# A nanobody against a DUF1433 domain-containing protein

The surface covered by the nanobody consisted mainly of β-strands, with hydrophobic and aromatic side chains alongside charged residues in the strands and adjoining loops. It belonged to a DUF1433 domain-containing protein from Bacillales.

Target sequence: MLRRILLLVLAALILQGCNDMSKEEKEEIVEKSTESAVQYFKEQKGWNVVINEHEFTDRTDGTEIFLFGYEKGNKDNKVHAMVNFAEGKYEVSLIGFDEDK

Starting nanobody (VHH) sequence: EVQLVESGGGLVKPGGSLRLSCAASGFISGIKYLAWFRQAPGKEREFVSAIEKGGLLYYVDSVKGRFTISRDNAKNSLYLQMNSLRAEDTAVYYCAAGNKGPYLAEDYDYWGQGTLVTVSS

Predicted starting complex, target first:
Amino acid sequence: MLRRILLLVLAALILQGCNDMSKEEKEEIVEKSTESAVQYFKEQKGWNVVINEHEFTDRTDGTEIFLFGYEKGNKDNKVHAMVNFAEGKYEVSLIGFDEDK
Amino acid sequence: EVQLVESGGGLVKPGGSLRLSCAASGFISGIKYLAWFRQAPGKEREFVSAIEKGGLLYYVDSVKGRFTISRDNAKNSLYLQMNSLRAEDTAVYYCAAGNKGPYLAEDYDYWGQGTLVTVSS
């Protein structure tokens, strides 16, 4: 436990010294946020979605990511999600989808 | 250029329902987003839901499964069906229109005066 906490703290300190998120941090955020969005659409809509694009934004304090995709097997059902990744939490804050669905 | 007038607010018990309407007039054919925002006493105006001209719908997570946005293009009207209302839904609800949306209040150019929704025992 302490060893893992120390490694995480050391990694965060090194990365913060560059003023930008590292490539590794961004990849983890995309992965975890995608997992949260896919689960959200499954639980709330019963849809299996494919997330195939993302966009980080700095218009919301730099702690949100936009995800874009579609329902698996129904590419005309486009979906959007915004995930808040502050504090290592990956919470869907907003969704978008086609009004016919 | 665009005028928005909300109606349908009122007092309702927790678990109840209300339907908000927003009548739009003026030149709205070039508007890409129509949205609902709300402002509780002492808080900033927050995004609730939006509809994009192409048919995409947007909802903040706190209203998931409870609120439904819709529009009637023939009547130039926007609606918000609010079900399973909770005390934390108490706010002045605003209709908004703009082209930069969907979720930031600063991206909306036209606003109504608001309709009060109170959820209380």

All structures and outcomes were computed, and none was confirmed by experiment. Each step made substitutions in the parent sequence, meaning the best design up to that point, and was judged against it. Residues are numbered sequentially along each chain, not by an antibody scheme.

## The CDR2 and CDR3 loops

Step 1 made D107S in CDR3. The starting nanobody had no reliable placement on the target, so its Asp107 had no assignable partner. The predicted interaction lost strength against the parent sequence. The variant, now missing a negative charge, could not be placed either, leaving the cause unclear.

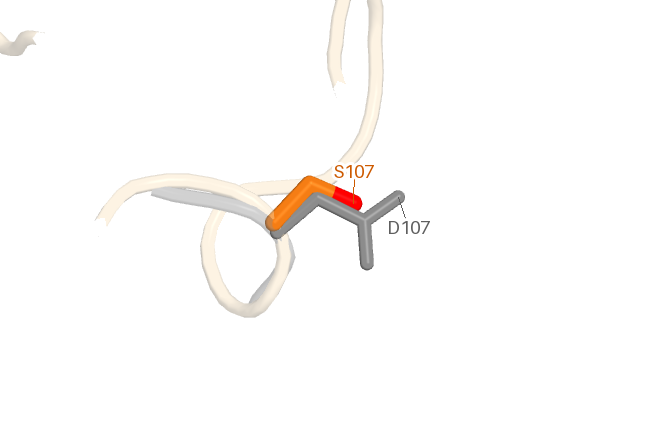
D107S with the old binder laid onto the new pose, the old side chain gray and the new one orange; target residues, blue in other close-ups, are too distant to appear. Dashes in these pictures mark polar contacts in a single prediction; the text follows the consensus of the predictions, so the two can differ.

Step 2 made L57I at a CDR2 leucine whose contacts were unknown. The prediction flagged a possible affinity loss. Isoleucine moved the side-chain branch closer to the backbone, but no dependable pose emerged to explain the result.

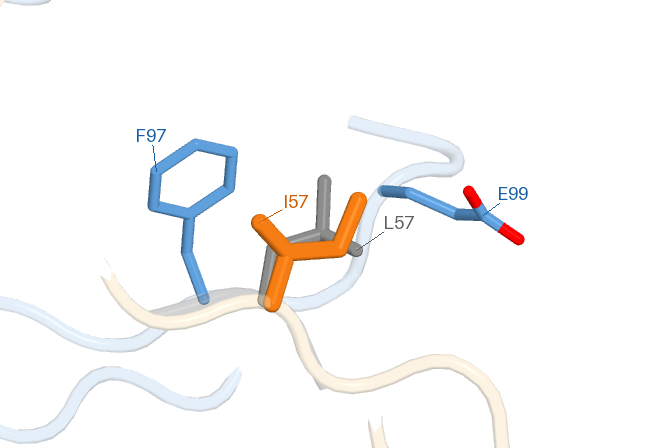
L57I beside target Phe97 and Glu99.

Step 3, Y103W, enlarged a CDR3 aromatic residue that had no established partners. Carrying it, the nanobody was predicted to bind more weakly than the parent sequence. The position of the tryptophan on the target remained uncertain.

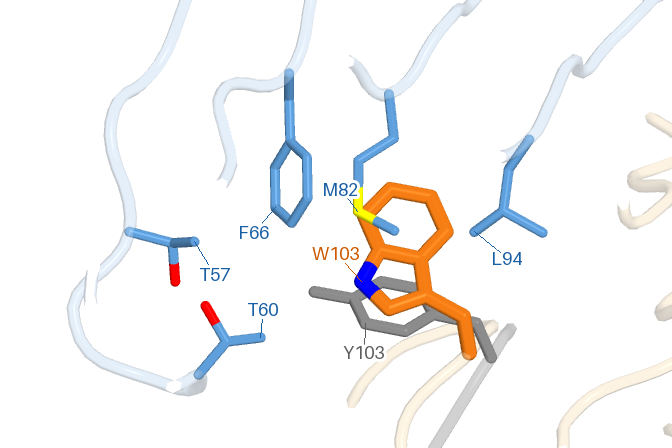
Y103W with target Thr57, Thr60, Phe66, Met82 and Leu94.

Step 4 returned to the unplaced binder Asp107 with D107N. Binding was expected to fall. No contacts could be assigned, but asparagine resembles aspartate in size, which suggested that the charge mattered.

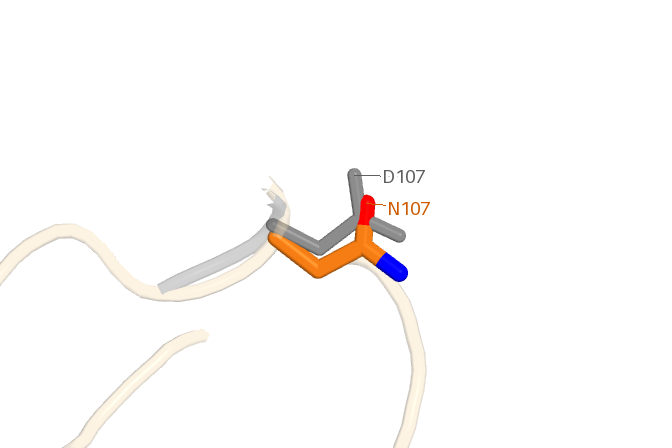
D107N with the old binder laid onto the new pose and no target residue near enough to draw.

Step 5 combined G55Y and L57F at CDR2 positions with no defined contacts. The modelled interaction was weaker than that of the parent sequence. The added aromatic rings left the pose unresolved, and their effects could not be separated.

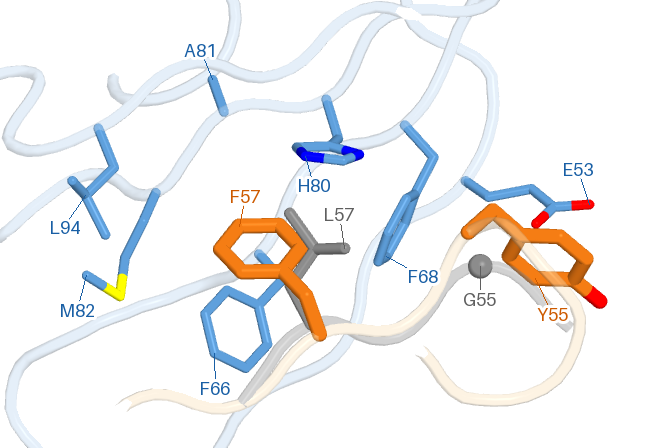
G55Y and L57F with the old binder laid onto the new pose, near target residues including Phe66, Phe68, His80, Met82 and Leu94.

Step 6 replaced the same two unplaced residues through G55S and L57V. The prediction flagged a large possible affinity gain, and this variant became the parent sequence. The nanobody now had a defined pose. Its Ser55 hydrogen-bonded to target Asp98, touched Asp100 and formed a main-chain hydrogen bond with Glu99. Binder Val57 bonded backbone to backbone with target Phe97 and rested against Phe97 and Glu99. CDR2 thus appeared to pair with a target strand, a geometry that suits valine, although neither substitution could be credited alone.

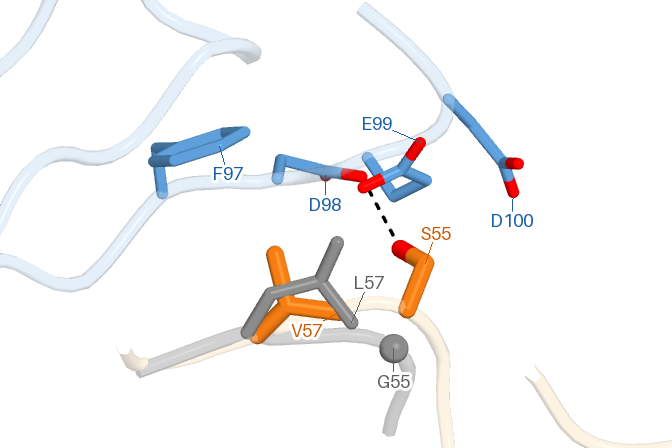
G55S and L57V along target Phe97, Asp98, Glu99 and Asp100.

## The target strand around Phe97

Step 7 combined V57I and Y59L. Binder Val57 had contacted target Phe97 and Glu99, while binder Tyr59 had leaned on Phe97 and bonded to the target Ile95 backbone. With both substitutions, the nanobody was predicted to be a far weaker binder. Ile57 preserved the valine's contacts and binder Tyr58 gained contact with target Leu94, but Leu59 kept only the backbone bond. Lost aromatic packing may have contributed, as may the extra bulk at position 57.

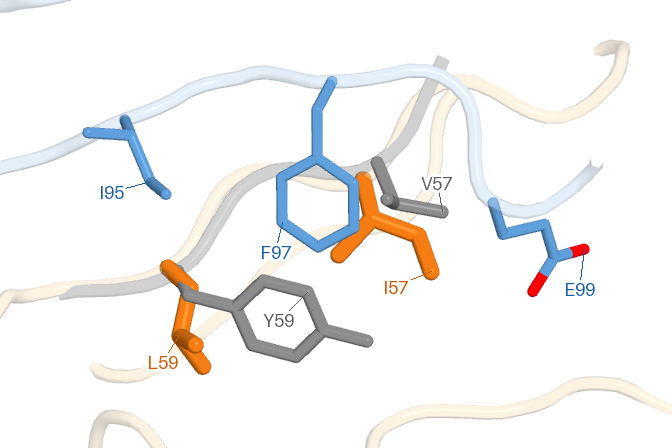
V57I and Y59L beside target Ile95, Phe97 and Glu99.

Step 8, Y59F, removed only the hydroxyl from the tyrosine that met target Ile95 and Phe97. Binding was expected to fall sharply. Phenylalanine retained both interactions, so the contacts did not explain why the hydroxyl seemed to matter.

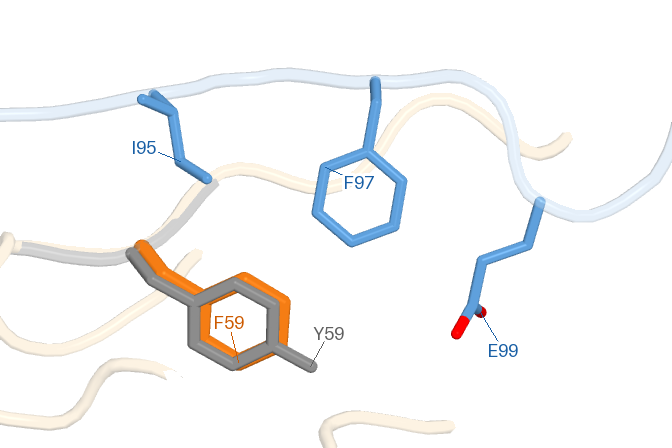
Y59F beside target Ile95, Phe97 and Glu99.

## Target Arg59, the hydrophobic patch and the strand

Step 9 made D107E, lengthening an aspartate that formed a salt bridge with target Arg59. The predicted interaction lost much of its strength, and the variant could not be placed reliably. Since glutamate kept the charge, the bridge probably also depended on side-chain length.

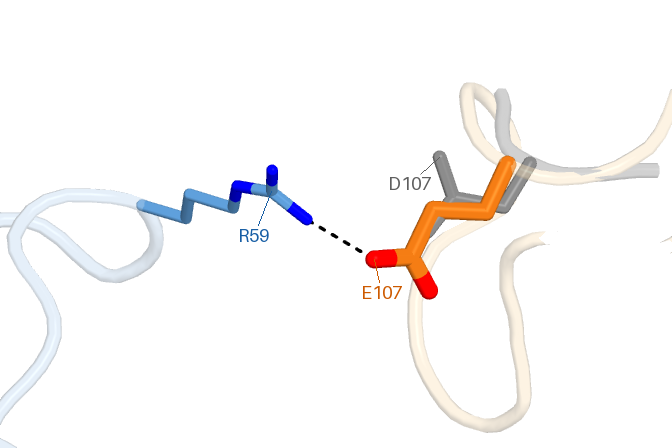
D107E next to target Arg59.

Step 10 made S55Y at the serine that engaged target Asp98, Glu99 and Asp100. A large possible loss of affinity was flagged in the prediction, and the pose became uncertain. A bulky ring may have been unable to fit where a small hydroxyl had bonded to this acidic stretch.

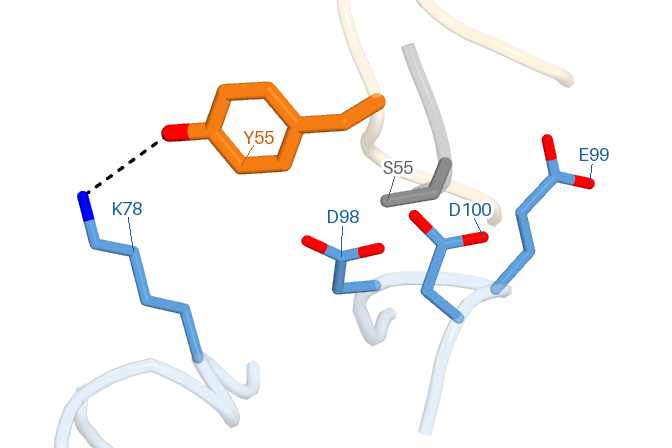
S55Y with target Lys78, Asp98, Glu99 and Asp100.

Step 11, D107A, removed the carboxylate that paired with target Arg59. Carrying alanine, the nanobody was predicted to bind far more weakly and had no settled orientation. Together with the serine, asparagine and glutamate variants, this suggested a need for both the charge and the short reach of aspartate.

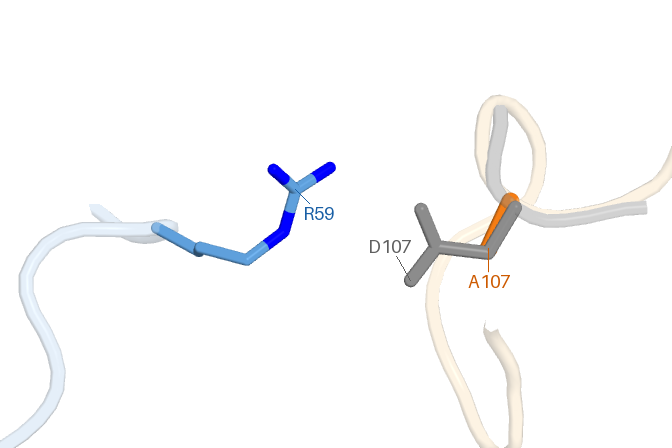
D107A next to target Arg59.

Step 12 made Y103M where the tyrosine had lain against target Phe66, Met82 and Leu94. Binding was expected to drop steeply. No trustworthy contacts remained to interpret, but hydrophobic character alone was apparently insufficient here.

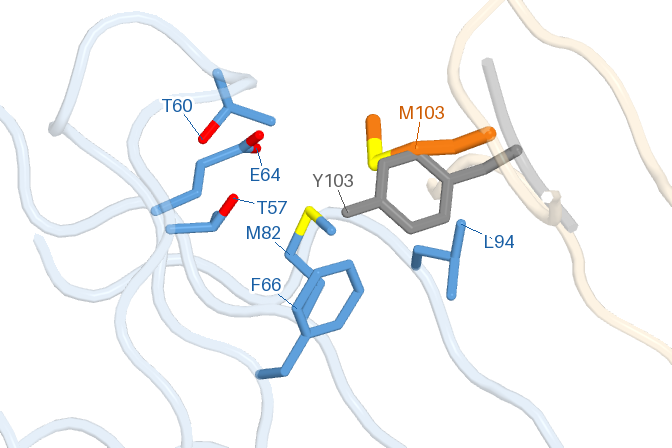
Y103M among target residues including Phe66, Met82 and Leu94.

Step 13 made V57I alone, at the valine touching target Phe97 and Glu99. The computed interaction was far weaker than that of the parent sequence, and the pose was no longer dependable. Isoleucine adds just one carbon, which suggested a tight fit. It also meant that the loss in step 7 could not be assigned to Y59L.

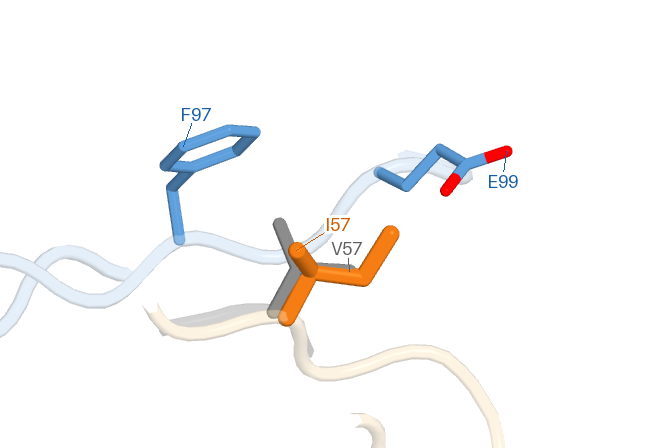
V57I beside target Phe97 and Glu99.

Step 14, Y103D, put an acid in place of the ring that contacted target Phe66, Met82 and Leu94. The prediction flagged a possible affinity gain, and the substitution joined the parent sequence. Binder Asp103 still touched Leu94 and formed a salt bridge with target Arg59, which plausibly outweighed the lost hydrophobic contact.

Elsewhere, binder Leu56 gained contact with target Gly96, and binder Tyr58 with target Leu94 and Ile95. The main-chain bonds from binder Ser55 and Tyr59 to target Glu99 and Ile95 were lost, as was a contact between binder Asp61 and target Tyr40.

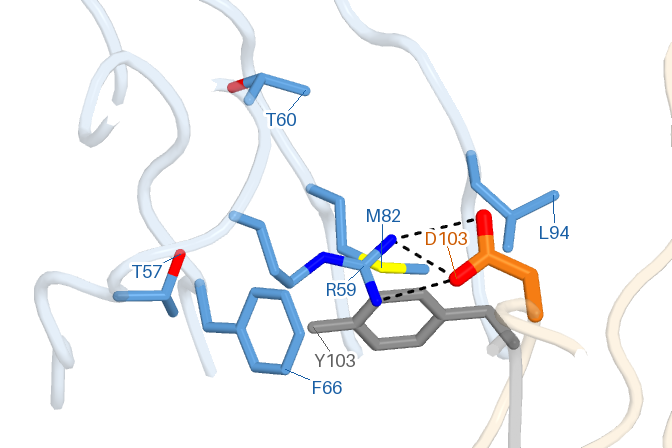
Y103D with target Thr57, Arg59, Thr60, Phe66, Met82 and Leu94.

## In and around the binder's contact loops

Step 15 made E52T at a CDR2 glutamate that had no consistent target contact. With this substitution, the nanobody was predicted to be a stronger binder, and it became the parent sequence. Thr52 had no lasting target partner either. Binder Ser55 regained its main-chain bond to target Glu99 and settled against that residue. Binder Tyr59 lost a hydrogen bond and packing with Glu99, and binder Leu56 left target Gly96. The benefit was presumably indirect, perhaps through loop shape or reduced negative charge near an acidic target.

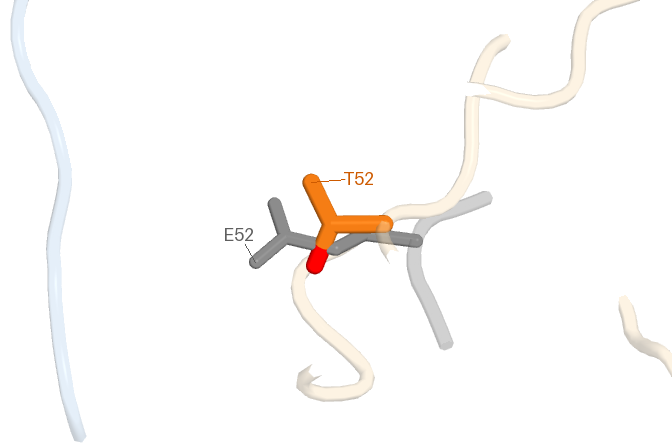
E52T, with no target residue close enough to draw.

Step 16 combined V57L and D103I, replacing the valine against target Phe97 and Glu99 and the aspartate against target Arg59 and Leu94. Binding was expected to fall a long way, and the complex could not be modelled with confidence. Isoleucine cannot form a salt bridge and leucine may have crowded the strand, so either could have been responsible.

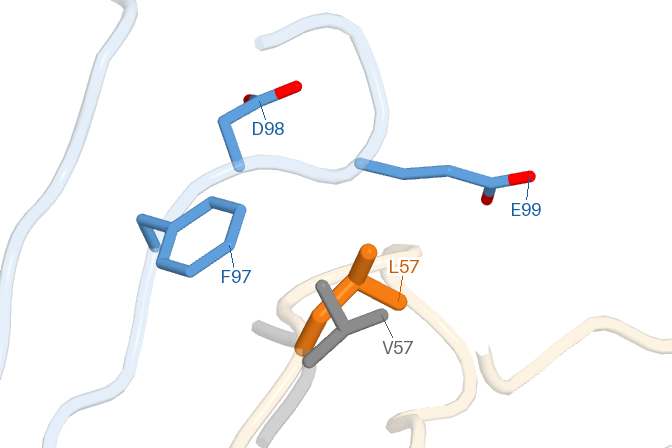
V57L beside target Phe97, Asp98 and Glu99.

Step 17 paired Y33Q in CDR1 with V57H. Binder Tyr33 had only grazed target Phe66 and His80, while Val57 had met target Phe97 and Glu99. The predicted interaction weakened greatly. Gln33 found no stable partner, whereas His57 kept the main-chain bond, added a hydrogen bond to the Phe97 backbone and touched Glu99, but no longer packed against Phe97. Binder Ser55 lost its main-chain bond and packing with Glu99, and binder Leu56 reached target Val79. Disturbed strand pairing was a plausible cause, though Y33Q could not be excluded.

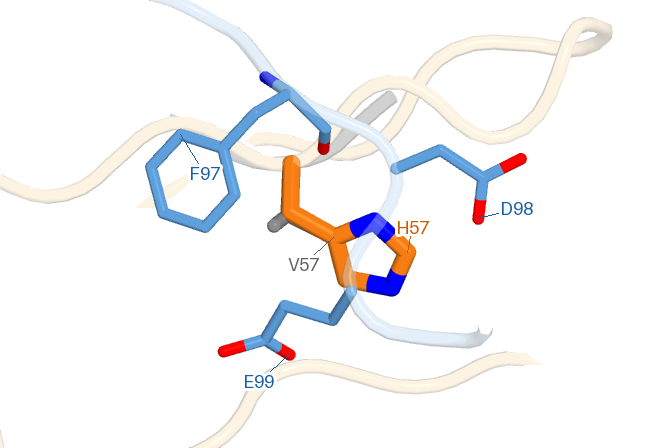
V57H beside target Phe97, Asp98 and Glu99.

Step 18 made Y58H at a tyrosine that hydrogen-bonded to target His80 and lay across His80, Leu94, Ile95 and Gly96. The prediction flagged a large possible affinity loss, with no reliable binding geometry. The smaller, more polar ring probably could not supply both the hydrogen bond and the broad packing.

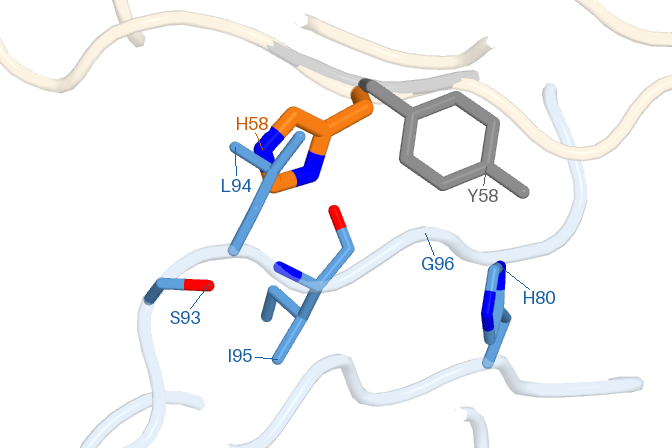
Y58H laid onto the earlier design's pose, with target His80, Ser93, Leu94, Ile95 and Gly96.

Step 19 made P102W at a CDR3 proline nestled against target Met82 and Leu94. Carrying tryptophan, the nanobody was predicted to bind far more weakly, and its placement became uncertain. The large ring may have crowded the patch, or the loop may have needed the rigidity of proline.

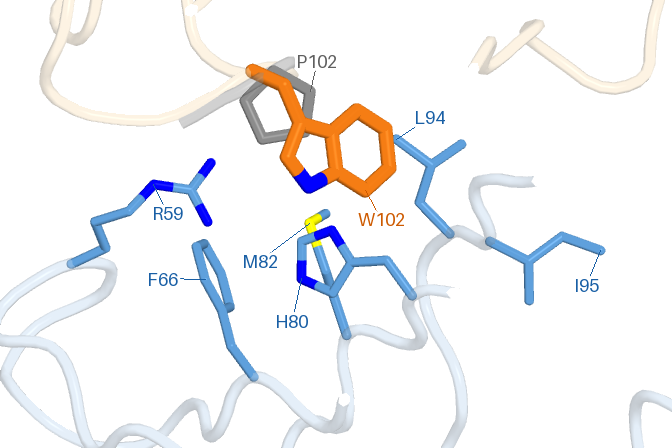
P102W laid onto the earlier design's pose, with target Arg59, Phe66, His80, Met82, Leu94 and Ile95.

## The whole interface

The best design was the variant from step 15, carrying E52T, G55S, L57V and Y103D. It ranked far above the starting nanobody in predicted binding, and its interface was modelled with confidence.

Final sequence: EVQLVESGGGLVKPGGSLRLSCAASGFISGIKYLAWFRQAPGKEREFVSAITKGSLVYYVDSVKGRFTISRDNAKNSLYLQMNSLRAEDTAVYYCAAGNKGPDLAEDYDYWGQGTLVTVSS

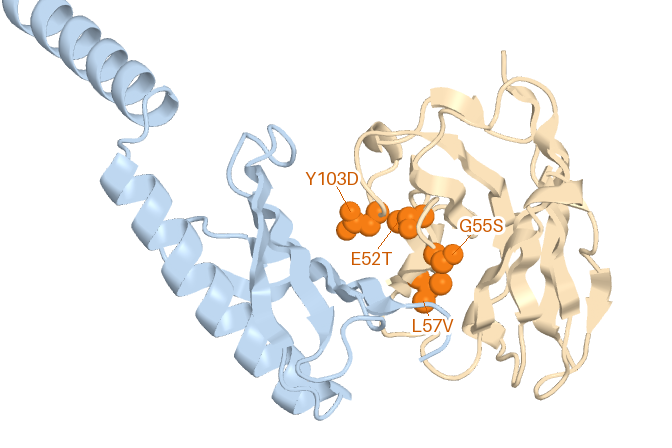
The final complex, with the target pale blue, the binder pale orange and the side chains that differ from the start as orange spheres.

The predictions favored a binder whose CDR2 backbone paired with target Phe97 and Glu99, with a small polar serine at binder position 55 and a compact valine at 57. They favored tyrosine at binder position 58, spanning target His80 and Leu94 to Gly96, and at 59, against target Phe97. Threonine was preferred to glutamate at binder position 52, outside the direct contacts.

In CDR3, they favored a compact Pro102 on target Met82 and Leu94, and short acidic side chains at 103 and 107, both paired with target Arg59. Binder Phe47, Leu56 and Leu104 added packing but were never varied.

The predictions disfavored extra bulk at binder positions 55, 57 and 102, histidine at 58, loss of the hydroxyl at 59, tryptophan or methionine at 103, and every replacement tried for Asp107. Even the conservative substitutions V57I, Y59F and D107E carried large predicted costs, so chemical similarity was a poor guide to what this surface would accept.